# Variants of a minibinder against a glutamine amidotransferase domain-containing protein

The target was a glutamine amidotransferase domain-containing protein from Glomeromycetes.

Target sequence: MRSQKIFRTALLIADTPHPNIVEKYGDYYTQFTKFLQKGVVSSKKQIALDIKPYDVTKKEYPSEQELLDTEGIVITGSAASAHEDIPWINSLVEFVSSVIEKRPEVRMVGICFGHQIIARARGGQVIKNPLGWEVAVTEVSLTDIGKEILKTNRKSVRLQEMHKDIVSSIPPEFSNIGFTEICPIQGMIKDDHVLTFQAHPEFDSGVVKEIVNLRRDKRIFSSELAQKYLTAADYDVDDAWVGQKCVEFLTG

Starting binder sequence: MTPIERAIDRRLKAAVAGLVELAKAIDDLGNDPDNPDVQELQALFMKVYAEVVRLAAELEAEKRKRRQ

All structures and effects on binding were computed, and none was measured experimentally.

## Y49R

The first swap, Y49R in binder helix 2, tended to worsen predicted binding. Y49 had rested against target I166, C183 and P184 and hydrogen-bonded to the V167 backbone. The arginine design could not be placed reliably, perhaps because a charge suited this largely nonpolar patch poorly. The starting design remained the current lead.

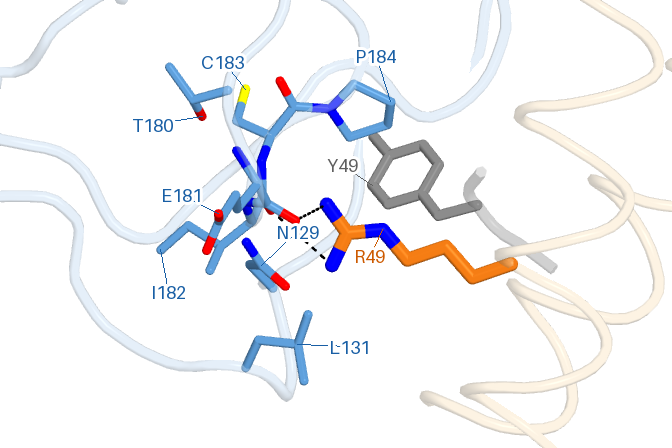
Y49R near target E181, C183 and P184, with the old side chain in gray, the new one in orange and target residues in blue. The close-ups each come from a single predicted structure, whose polar contacts are dashed; only those that persist from model to model count as bonds in the text.

## N31F

Introduced into a binder loop, N31F gave a predicted affinity that was essentially conserved. Both side chains only grazed target P130, so the ring apparently found little surface to bury. The swap was not kept.

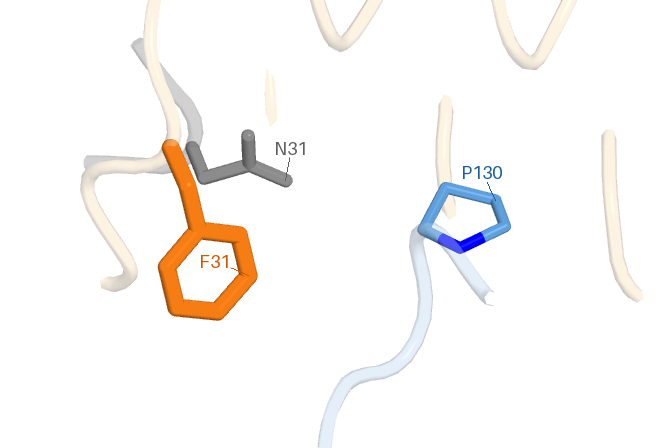
N31F beside target P130.

## A23V + Q42F

Introducing A23V + Q42F lowered modelled binding, and both were discarded. A23 in helix 1 had touched target P130, while Q42 in helix 2 had hydrogen-bonded to that proline's backbone and contacted L131. Crowding by valine or loss of the hydrogen bond could have been responsible, but the design had no dependable pose and neither swap was tested alone.

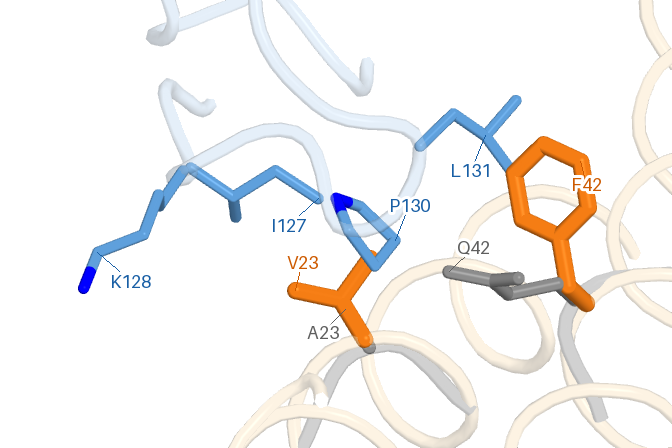
A23V + Q42F laid onto the earlier design's pose, with target I127, K128, P130 and L131.

## V53M

Taken on its own, V53M in helix 2 appeared to disfavor binding in the model. Valine had sat against target P184, whereas the methionine design's placement was uncertain. The longer side chain may have fitted poorly there, and valine was retained.

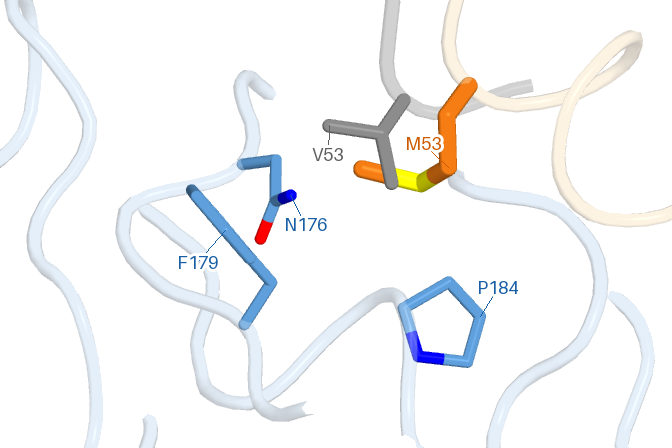
V53M with target N176, F179 and P184.

## V20E + V53L

With V20E + V53L in place, the current lead was roughly matched in predicted binding. In helix 1, E20 only brushed target Q125 and I127, much as valine had. L53 kept the contact with target P184 and reached I185, but the pair brought no net benefit and was not carried forward.

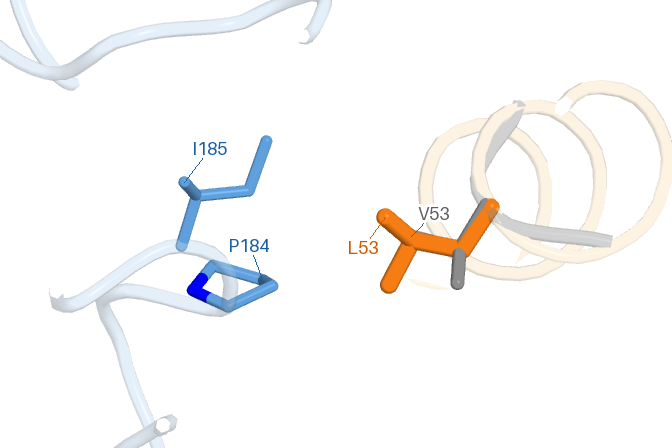
V53L with target P184 and I185, the old binder laid onto the new pose.

## V16M + L19Y

The next pair, V16M + L19Y in helix 1, tended to weaken computed binding and was dropped. V16 had contacted target S169, and L19 had skimmed S168. Added bulk beside these small serines may have been unfavorable, although without a trustworthy pose the loss could not be traced to either swap.

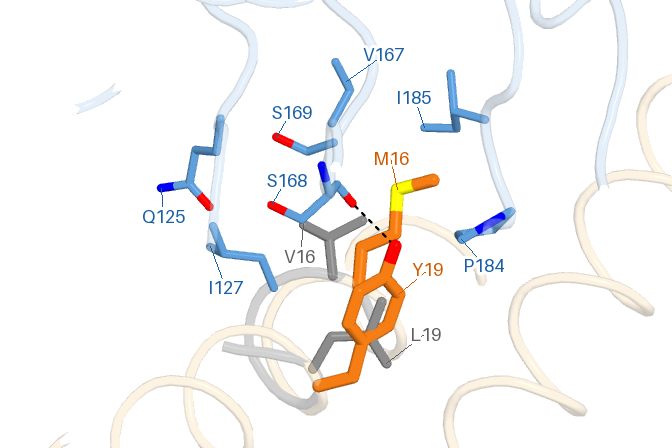
V16M + L19Y with target residues including S168, S169 and P184.

## V16Q + M46R

Introduced together, V16Q + M46R gave a greatly improved predicted affinity, and this design became the current lead. Q16 lay against target S169, as valine had. In helix 2, R46 kept methionine's contact with target L131 but not its packing against E181.

These contacts did not explain so large a gain. Glutamine could suit a polar neighbor, and arginine could complement the nearby acidic E181, but their contributions were not separated.

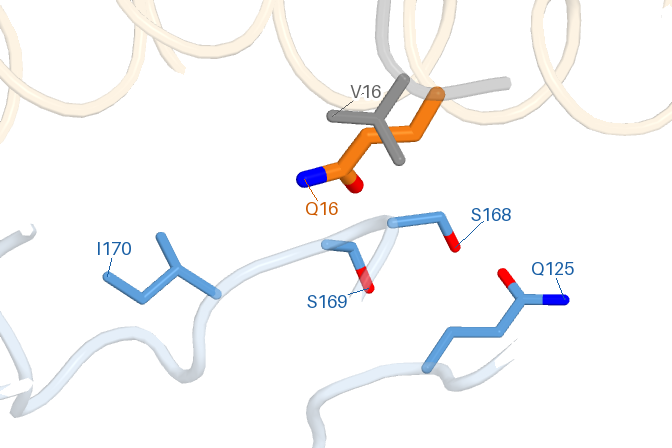
V16Q with target Q125, S168, S169 and I170.

## R10K

Introducing R10K into helix 1 left predicted binding intact. Neither residue made lasting contact with the target, and the positive charge was preserved, consistent with the neutral result. R10 was retained.

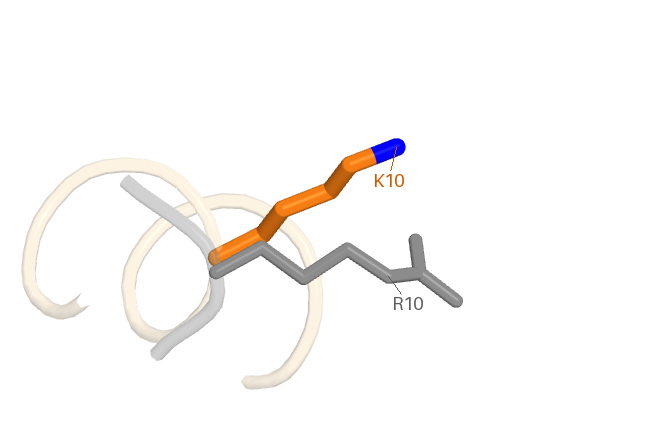
R10K, with no target residue close enough to be drawn.

## V53A

By itself, V53A appeared to favor binding in the model and entered the current lead. Alanine still touched target P184. Elsewhere, binder R46 gained a salt bridge with target E181, and binder Y49 reached target I185. The smaller side chain may have let helix 2 settle more favorably, with the benefit arising at other positions.

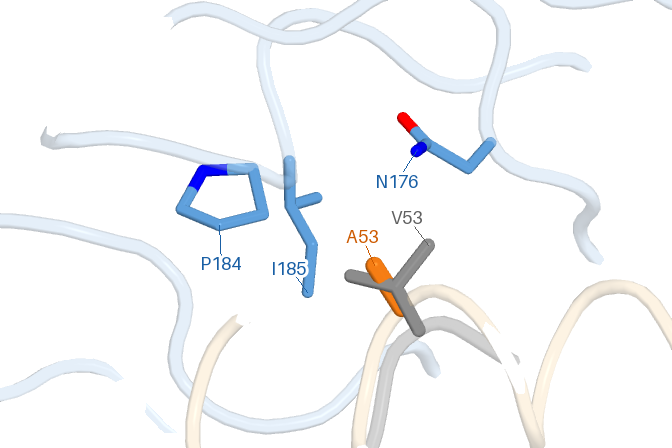
V53A with target N176, P184 and I185.

## Y49I

Once Y49I was made, the current lead was outperformed in predicted binding, and the swap was kept. Tyrosine had contacted target I166, C183, P184 and I185 and hydrogen-bonded to the V167 backbone. Isoleucine instead lay against E181, I182 and P184.

Other binder residues changed partners too: L19 moved from target S168 to P184, A53 moved from P184 to F179, and F45 lost I127. The compact, branched side chain seemed to permit a repacking that outweighed the lost hydrogen bond.

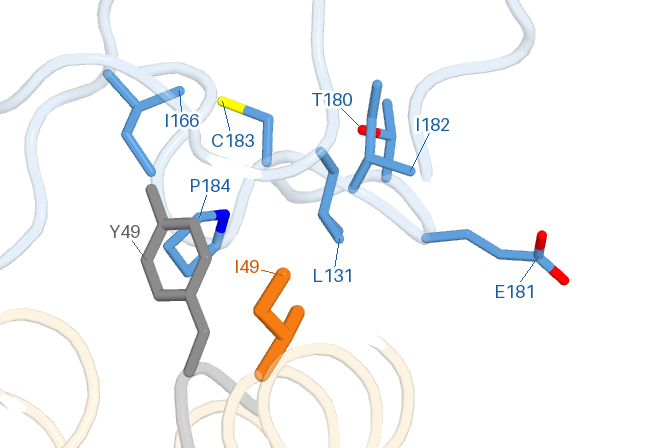
Y49I with target residues including I166, E181, I182 and P184.

## A23W

The swap A23W tended to reduce computed binding and was rejected. Tryptophan kept alanine's contact with target P130, reached I127 and hydrogen-bonded to the K128 backbone. These added contacts did not account for the decline, although fitting a large ring here may have carried a steric cost.

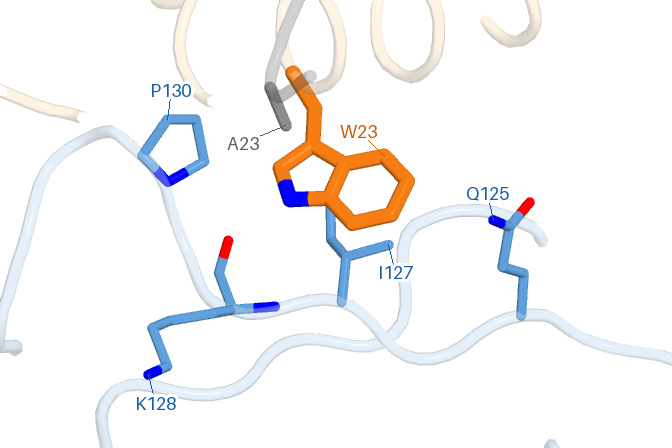
A23W with target Q125, I127, K128 and P130.

## I49W

Placed in the binder, I49W gave a severely compromised predicted affinity, so isoleucine stayed. Tryptophan retained target P184 but exchanged E181 and I182 for I166, S168 and I185. Binder L19 lost target P184, binder A53 lost F179, and binder F45 shifted from I166 to I127. The bulky ring thus appeared to undo much of the arrangement that had come with isoleucine.

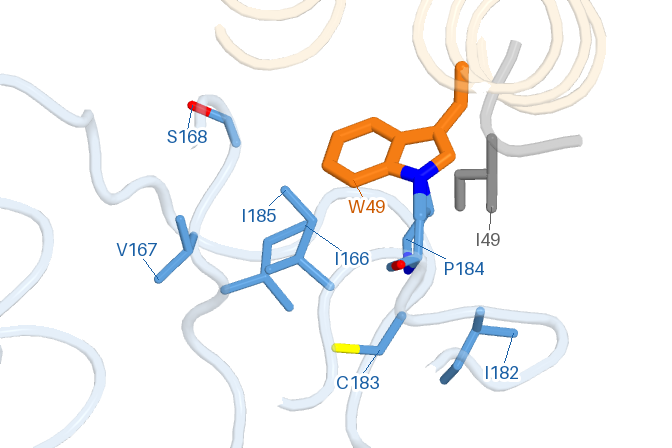
I49W with target residues including I166, S168, P184 and I185.

## Q16M

Introducing Q16M left modelled binding about the same, and the swap was set aside. Methionine kept glutamine's contact with target S169 and extended to I170 and I185, but this extra nonpolar contact brought no evident advantage.

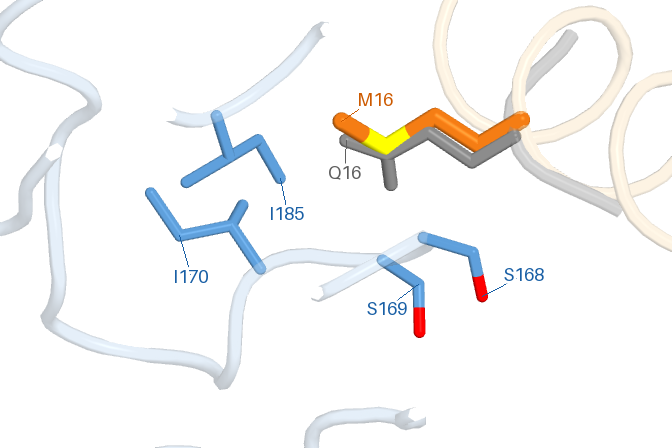
Q16M with target S168, S169, I170 and I185.

## V20E

Taken alone, V20E appeared neutral for predicted binding and was not adopted. Valine had leaned on target Q125, while glutamate also touched S168 and hydrogen-bonded to S168 and S169. The cost of removing water from the carboxylate may have offset the new bonds.

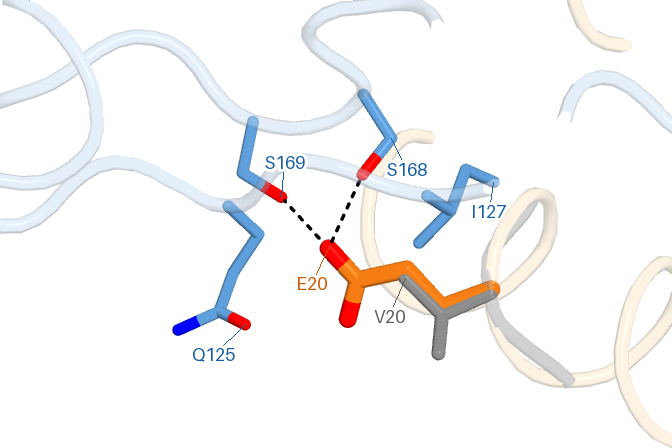
V20E with target Q125, I127, S168 and S169.

## A56M

When A56M was made in helix 2, the current lead was surpassed in computed binding and replaced. Alanine had made no persistent target contact, whereas methionine reached target I170, N176 and I185. Its flexible, nonpolar side chain probably covered unused surface, outweighing the loss of contact between binder L19 and target P184.

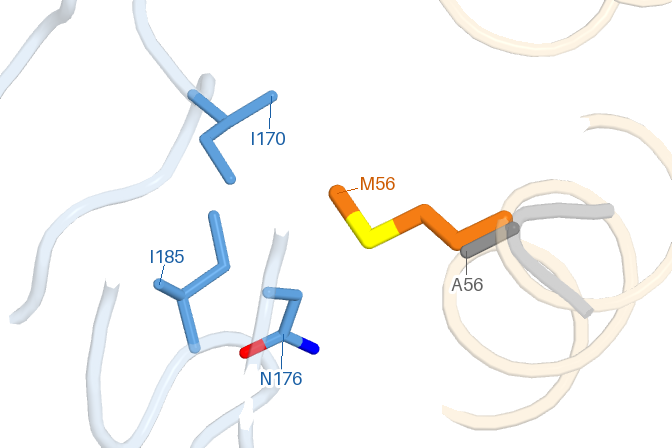
A56M with target I170, N176 and I185.

## Q42K

The swap Q42K tended to leave predicted binding alone and was not kept. Lysine preserved the contact with target L131 but lost glutamine's hydrogen bond to the P130 backbone, and binder F45 lost target I166. New hydrogen bonds from binder N31 and Q16, to the backbones of target P130 and I170 respectively, may have compensated.

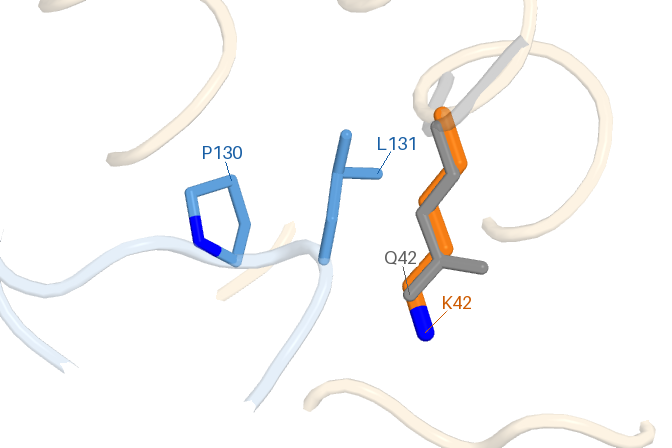
Q42K with target P130 and L131.

## Q16L

Introduced into the current lead, Q16L gave a largely unchanged predicted affinity, and glutamine was retained. Leucine gave up target S169 and only grazed S168. Binder L19 regained target P184 while binder M56 lost I170 and I185, changes that may have roughly balanced.

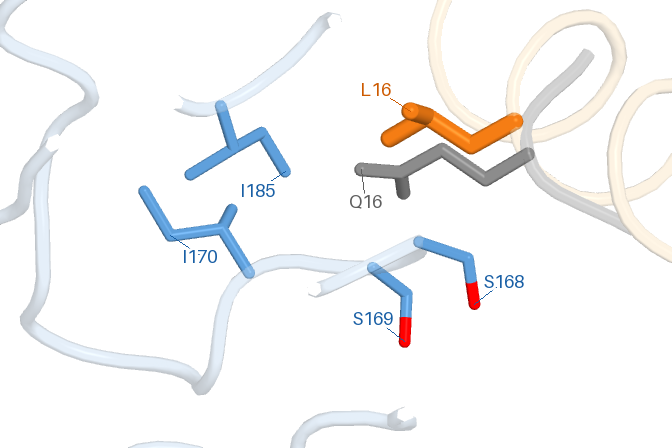
Q16L with target S168, S169, I170 and I185.

## V16Q + M46R + Y49I + V53A + A56M

The best design overall carried these five swaps and was predicted to bind far better than the start, with a confidently modelled interface.

Final binder sequence: MTPIERAIDRRLKAAQAGLVELAKAIDDLGNDPDNPDVQELQALFRKVIAEVARLMAELEAEKRKRRQ

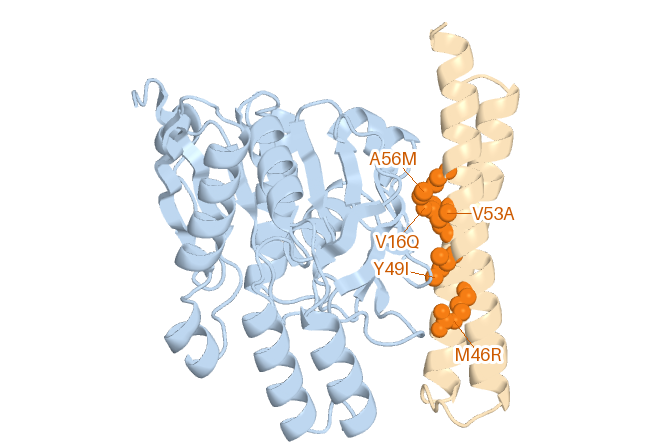
The final complex, with the target in pale blue, the binder in pale orange and side chains that differ from the start as orange spheres.

The predictions favored an interface carried mainly by binder helix 2. At its center they preferred a compact hydrophobic residue at 49 against target E181, I182 and P184, a small one at 53 beside F179, and a long nonpolar one at 56 reaching I170, N176 and I185. Binder F45 covered target P130, L131 and I166. Farther along, binder E60 met target I145 and binder R64 formed a salt bridge with E148, although positions 45, 60 and 64 were never varied.

Binder Q16 and R46, against target S169 and L131, were favored as a pair, though the R46 salt bridge was absent from the final model and position 16 also accepted methionine or leucine. Binder A23, I26 and Q42 surrounded target P130, with alanine preferred at 23 and lysine tolerated at 42.

The predictions argued against arginine or tryptophan at binder position 49, tryptophan at 23 and, at least alongside Y49, methionine at 53, as well as the pairs A23V + Q42F and V16M + L19Y. Extra contacts from positions 16 and 20 brought no predicted gain, whereas matching side-chain size to the target surface along helix 2 did.